Side-chain changes in a nanobody modelled against CutA

The starting design is a nanobody of 117 residues that sits against strands and neighbouring loops of the divalent-cation tolerance protein CutA from a Candidatus Melainabacteria bacterium. All structures and binding outcomes here are computed predictions, and none comes from an assay.

Target sequence: MSEEVVVFVTCPATASQEFAEKLIESNVAACVNILPSIKSVYKWEGKLTVDDGEALLIIKSSLSIWTDLESKIRAIHSYEVPEIICVPIVKGHEPYLKWLNQSVLLQAQGERQKT

Starting nanobody: QVQLVESGGGLVQAGGSLRLSCAASGILFRVPARAWYRQDPGKQRALVARIYKDGSTDYDDSVKGRFTISRDNAKNTVHLQMNSLKPEDTAVYYCNAESYPSNHDYWGQGTQVTVSS

Here is the predicted structure of the unmutated complex.
Amino acid sequence: MSEEVVVFVTCPATASQEFAEKLIESNVAACVNILPSIKSVYKWEGKLTVDDGEALLIIKSSLSIWTDLESKIRAIHSYEVPEIICVPIVKGHEPYLKWLNQSVLLQAQGERQKT
Amino acid sequence: QVQLVESGGGLVQAGGSLRLSCAASGILFRVPARAWYRQDPGKQRALVARIYKDGSTDYDDSVKGRFTISRDNAKNTVHLQMNSLKPEDTAVYYCNAESYPSNHDYWGQGTQVTVSS
């Protein structure tokens, strides 16, 4: 089981770039992809509903800093209860996974020492 | 199932105070703000006060300095402290939580506030 994870977060589309920038600046993610426009399909009071106005953040990070990552996501997020889902990267291209881990773990150690 | 339950309404003399409370049962998914609205007979509901997750607030001009919206996150409850009440404040007050980005708001059943002169 690898330590590398992808975290999916939905948020208002207008906030998505600033959200991604804050995550990177806080050293809790190596990369954030932004899908700037998504549709959500679900039931609301028994009715099929389709809405939009949200973006999807695809966050690459490490399970070893999950508590810091989730805490930062919740602090930035405007919703009381946001969508935050973490899945493991089962396999990946080794040089990329190495870069991902180094980007997150080295930065997290430095940030922890500053405080 | 999500329900918003208001309490604290009633009859009060002008110059008096009331405290409205709105407790939420269940998960308020994708809600950036909680609010109080009022409805006068034959009119649409109008915003009275709003509070965001970060604690920032918006107030209708007619209630600034007299009403205070606040939240108790541990109890999942929002309050409206209504001071220096005037007969013009008489209305049905509704608790609201707006689900972004759609118009799938959560609403309470409303509570009557009556201010006698």
């Amino acid at each position: 089981m690898s330590e590398e994870v992808v975290v999916f977060v939905t948020c208002p589309a207008t906030a998505s770039q600033e959200f991604a920038e804050k995550l990177i600046e806080s050293n809790v993610a190596a990369c954030v992809n932004i899908l700037p426009s998504i549709k959500s399909v679900y039931k609301w009071e028994g009715k099929l509903t389709v809405d939009d106005g949200e973006a999807l953040l695809i966050i690459k990070s490490s399970l070893s800093i999950w508590t810091d990552l989730e805490s930062k996501i919740r602090a930035i997020h405007s919703y009381e209860v946001p969508e935050i889902i973490c899945v493991p990267i089962v396999k990946g291209h080794e040089p990329y996974l190495k870069w991902l881990n180094q980007s997150v773990l080295l930065q997290a150690q430095g940030e922890r020492q500053k405080t | 199932q999500v329900q918003l339950v208001e309490s604290g309404g009633g009859l009060v003399q002008a110059g008096g105070s009331l405290r409205l409370s709105c407790a939420a049962s269940g998960i308020l998914f994708r809600v950036p703000a909680r609010a109080w609205y009022r409805q006068d007979p034959g009119k649409q509901r109008a915003l009275v006060a709003r509070i965001y997750k970060d604690g920032s607030t918006d107030y209708d001009d007619s209630v600034k300095g007299r009403f205070t919206i606040s939240r108790d996150n541990a109890k999942n409850t929002v309050h409206l402290q209504m001071n220096s009440l005037k007969p013009e404040d008489t209305a049905v007050y509704y608790c609201n939580a707006e689900s972004y980005p759609s118009n799938h708001d959560y609403w309470g059943q409303g509570t009557q506030v009556t201010v006698s002169s």

Numbering runs sequentially along each chain, without an antibody scheme. The binder's CDR1 lies along the target loop from S78 to V81, and its R30 reaches the target's Y42, D51 and E54. K53 in CDR2 meets the backbone near the target's H77, while binder R34 and R71 pair with target E80. CDR3 stretches from the target's P12 and E54 to its W44. Each round alters the running best, initially this design.

The first round makes K53S in CDR2, where the lysine hydrogen-bonds to the backbone of target R74 and H77 and rests against S78. Swapping in serine is predicted to leave a weaker binder, and the change is dropped. No reliable pose emerges, plausibly because serine is too short to reach those backbone groups.

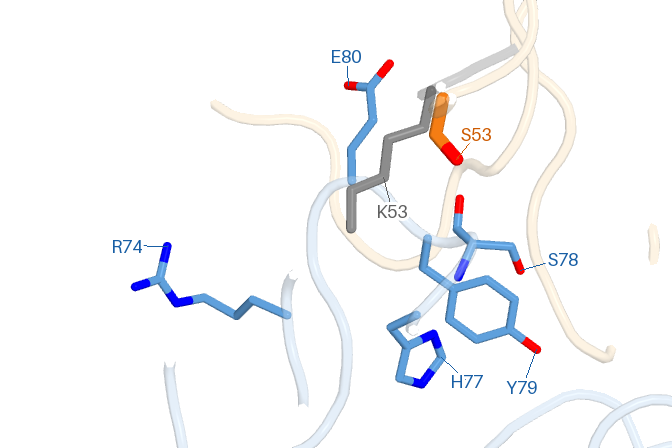
K53S overlaid on the earlier pose near target R74, H77 and S78, with the old side chain gray, the new one orange and target residues blue. Here and below, any dashes link polar atoms that lie close in one sampled model; the description keeps to bonds found in a majority of the models.

The second round pairs Y100H with P101T in CDR3. The tyrosine lies against target P12, E54 and Y79 and hydrogen-bonds to the G53 backbone, while the proline touches D51. Predicted binding is preserved, and the starting design stays. Both replacements keep these contacts, though binder H104 loses its hydrogen bond to target Y42. Histidine can apparently stand in for the tyrosine ring.

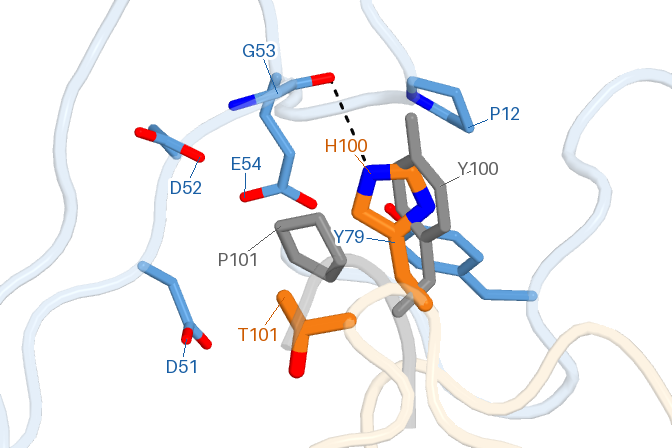
Y100H and P101T with target P12, D51, G53, E54 and Y79.

The third round combines V31A in CDR1 with Y106N in CDR3. The valine makes a main-chain hydrogen bond with target E80, and the tyrosine leans on W44. With both changes, recognition is expected to continue about unaltered, and neither is kept. The binder adopts a different pose in which neither new residue has a lasting contact, so the tie says little about their fit in the original arrangement.

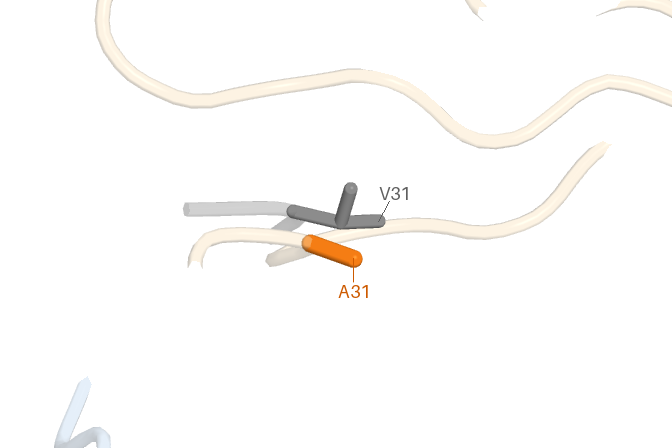
V31A, with the old binder overlaid on the new pose and no target residue close enough to draw.

The fourth round makes P32S, replacing a CDR1 proline that rests on target S78. The prediction is that this strengthens binding, and the variant becomes the running best. Serine only grazes S78 and Y79, but binder L28 and V31 now press against target E80. Removing the proline ring may let the loop settle more closely.

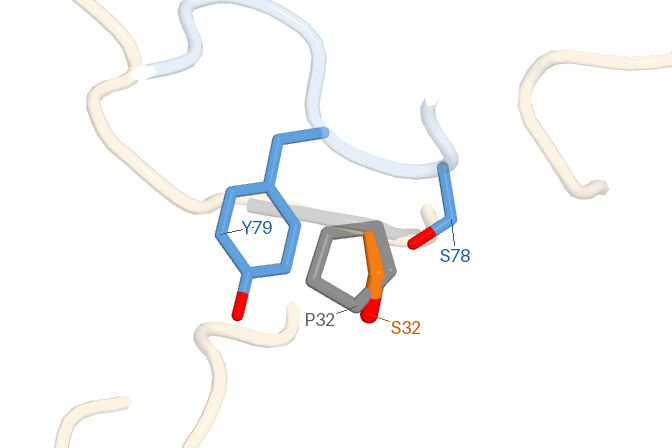
P32S beside target S78 and Y79.

The fifth round makes D105T at a CDR3 position with no persistent target contact. After this change, the modelled binder holds on far more loosely than the running best, and aspartate stays. No dependable pose is found. The contacts do not explain the loss, although the aspartate might support the shape of its own loop.

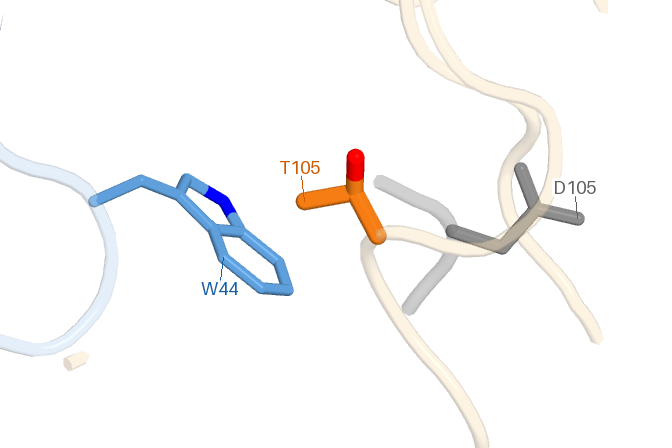
D105T overlaid on the earlier pose near target W44.

The sixth round makes V31K, where the valine both packs against target E80 and bonds to its backbone. Swapping in lysine is predicted to give a much weaker binder, so it is discarded. The complex cannot be placed with confidence. A nearby glutamate might seem to invite a positive charge, but a long, charged side chain probably fits poorly where the backbones run so close.

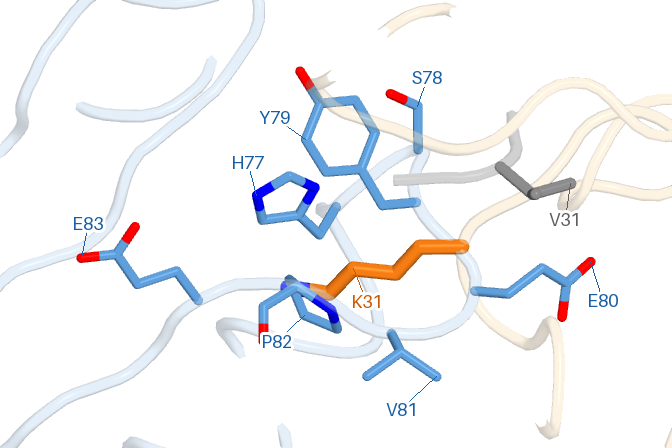
V31K overlaid on the earlier pose along target H77 to E83.

The seventh round makes Y100S, replacing the ring that touches target P12 and Y79 and hydrogen-bonds to the G53 backbone. Computed binding is impaired, and tyrosine is retained. The serine's backbone bonds to Y79 and binder P101 gains contact with G53, but the ring's packing is gone, as is the contact of binder L28 with E80. Together with the histidine variant, this suggests that the site prefers a flat ring.

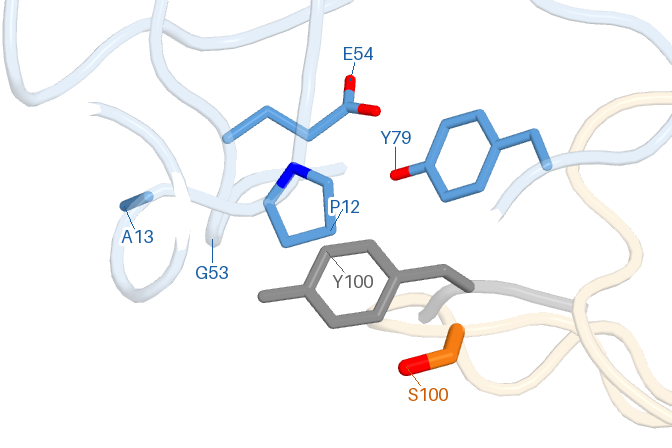
Y100S with target P12, G53, E54 and Y79.

The eighth round makes K53N. In the running best, the lysine bonds to the backbone of target R74, H77 and Y79 and touches S78. Should asparagine replace it, recognition is expected to deteriorate, so lysine stays. Asparagine touches S78 and bonds only to that residue's backbone, and a salt bridge regained between binder R34 and target E80 does not compensate. Both short polar replacements seem to lack the reach and charge that suit lysine to a cluster of backbone carbonyls.

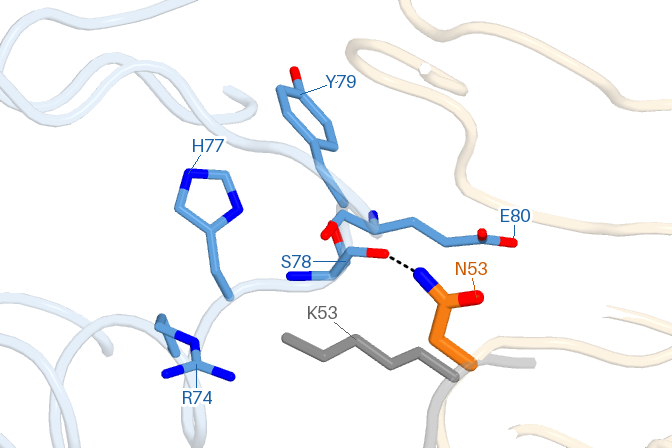
K53N with target R74, H77, S78 and Y79.

The ninth round makes S32V, where serine brushes target S78 and Y79. The expectation is that this greatly weakens binding, and it is not adopted. There is no trustworthy pose to inspect. Since serine also fares better than proline, the position may need a small, polar residue that neither crowds the target nor constrains the loop.

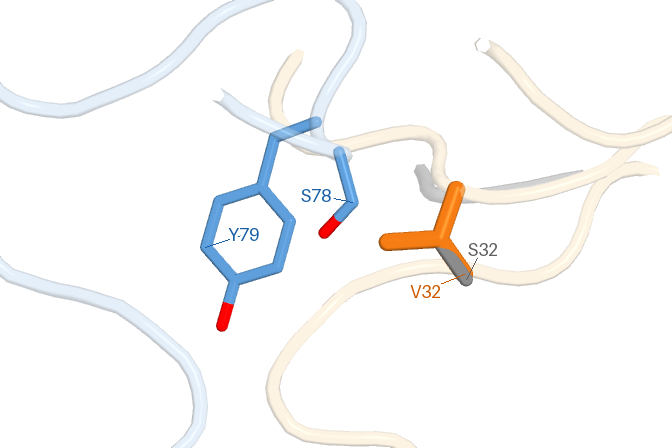
S32V overlaid on the earlier pose beside target S78 and Y79.

The tenth round joins H104I and Y106Q in CDR3. Both original rings lie against target W44, and the tyrosine also hydrogen-bonds to it. After these changes, the binder is predicted to hold on far more loosely, and both are dropped. No convincing pose remains. Stripping the aromatic partners from the tryptophan is a plausible cause, but the loss cannot be assigned to either change alone.

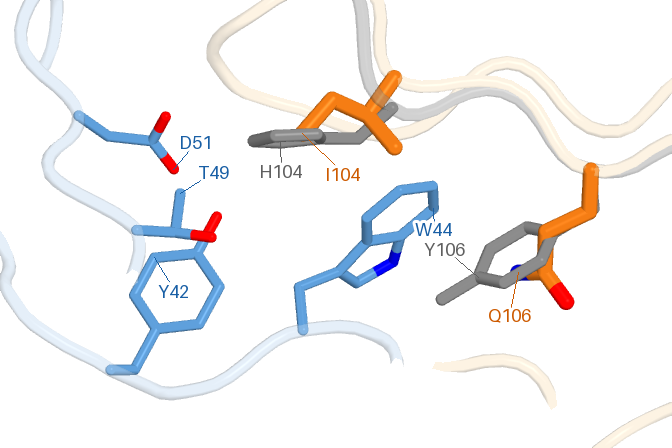
H104I and Y106Q overlaid on the earlier pose near target Y42, W44, T49 and D51.

The eleventh round combines F29W in CDR1 with S99A in CDR3. The phenylalanine touches target V81, while the serine has no regular partner on the target. Swapping in the pair yields a stronger predicted binder, which becomes the running best. W29 packs against target Y42, as binder H104 now does too, although binder L28 leaves E80 and Y100 leaves P12. The larger ring may suit this aromatic patch, but A99, while still making no steady contact, could contribute through loop shape.

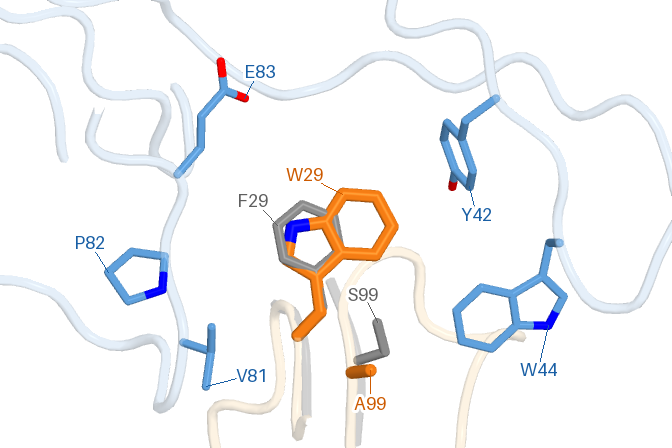
F29W and S99A with target Y42, W44 and V81.

The twelfth round makes Y106M, replacing the tyrosine that rests on target W44. Modelled binding is essentially preserved, and the running best stands. Methionine makes no sustained contact, but binder W29 reaches W44, and binder L28 and K53 touch E80. These gains may offset the missing ring.

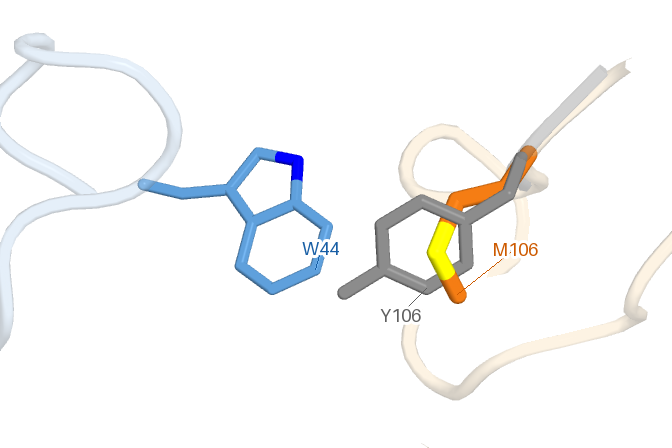
Y106M near target W44.

The thirteenth round makes P101L, where the proline lies against target D51. With leucine, recognition is predicted to deteriorate, and proline is kept. Leucine still touches D51 and binder W29 gains W44, while binder Y100 trades packing on G53 for P12. As threonine is tolerated alongside Y100H, the likelier problem is a bulky, nonpolar side chain beside an acidic residue, rather than the loss of proline itself.

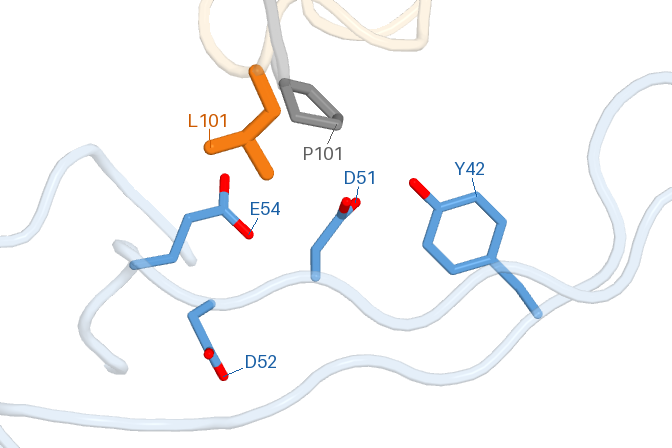
P101L with target Y42, D51, D52 and E54.

The fourteenth round makes R30L. This CDR1 arginine forms salt bridges with target D51 and E54, hydrogen-bonds to S40 and Y42, lies against Y79 and pairs its backbone with that of V81. The calculation indicates that leucine severely weakens binding, and it is rejected. No credible pose is obtained, presumably because leucine offers neither charge nor side-chain hydrogen bonds to this acidic site.

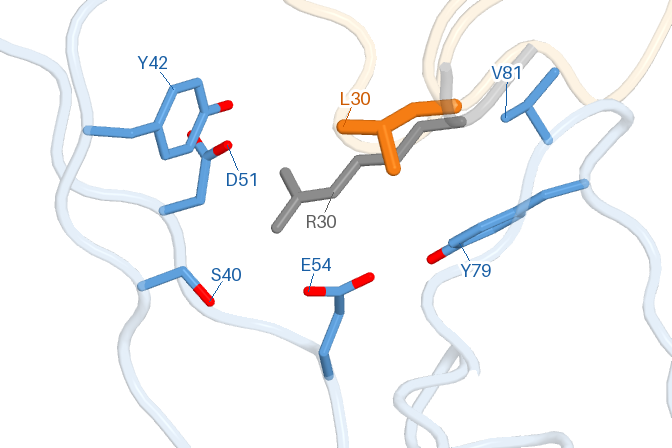
R30L overlaid on the earlier pose among target S40, Y42, D51, E54 and Y79.

The fifteenth round makes Y106H, again at the tyrosine beside target W44. After this change, the binder is expected to hold on more tightly, and it becomes the running best. Histidine keeps the W44 contact, binder W29 joins it there, and binder L28 returns to E80. Methionine brings those same neighbouring gains without an improvement, so the advantage may lie in a smaller ring that makes room while still touching W44.

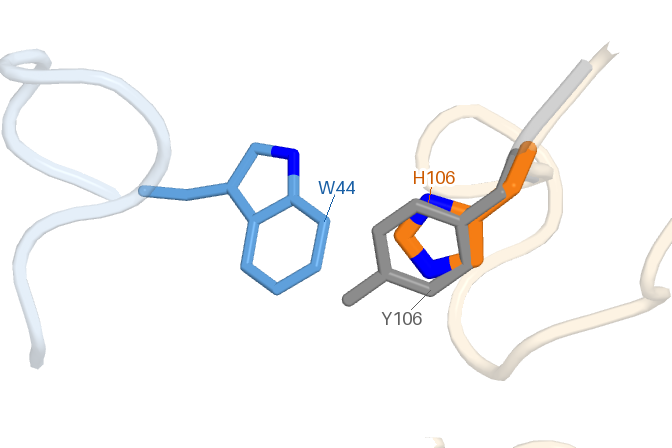
Y106H beside target W44.

The sixteenth round makes R30H, replacing the arginine that engages target D51, E54, Y42, Y79 and the V81 backbone. Swapping in histidine is predicted to leave a far weaker binder, so arginine stays. Only the packing against Y79 survives. Histidine is shorter and mostly uncharged at neutral pH, so like leucine it probably cannot satisfy the carboxylates.

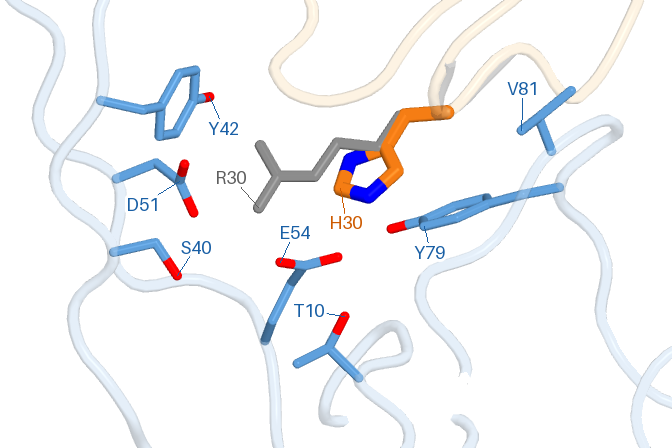
R30H among target Y42, D51, E54, Y79 and V81.

The best design overall comes from the fifteenth round and carries F29W, P32S, S99A and Y106H. Its predicted binding is far better than that of the start, although the modelled interface is only moderately certain.

Final nanobody: QVQLVESGGGLVQAGGSLRLSCAASGILWRVSARAWYRQDPGKQRALVARIYKDGSTDYDDSVKGRFTISRDNAKNTVHLQMNSLKPEDTAVYYCNAEAYPSNHDHWGQGTQVTVSS

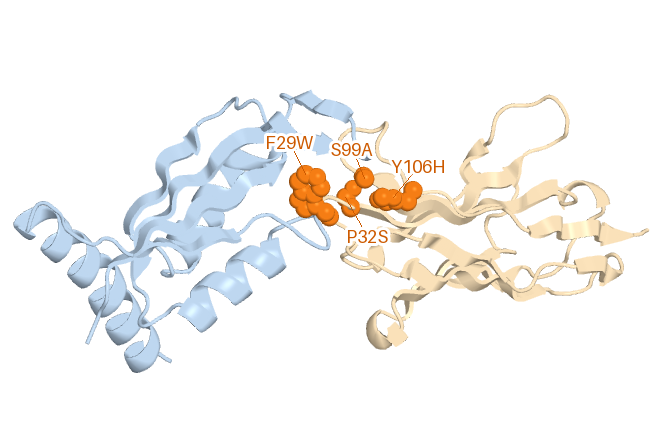
The whole final complex, with the target pale blue, the binder pale orange and side chains that differ from the start as orange spheres.

The predictions favor a binder anchored by long, positive side chains: arginine at 30 for the target's D51 and E54, and lysine at 53 for the backbone of its R74, H77 and Y79. Along the target loop from S78 to V81, they favor a close-lying CDR1 with a compact residue at 31 and serine at 32, while binder R71 pairs with E80. The target's Y42 and W44 appear best served by rings, namely tryptophan at 29 (tested only with alanine at 99) and histidines at 104 and 106. Another ring at 100 covers the target's E54 and Y79. The predictions argue against shortening or neutralizing either anchor, placing lysine at 31, valine at 32, serine at 100 or leucine at 101, and removing the rings at 104 and 106 together. They also favor keeping binder D105, even though it has no steady contact with the target.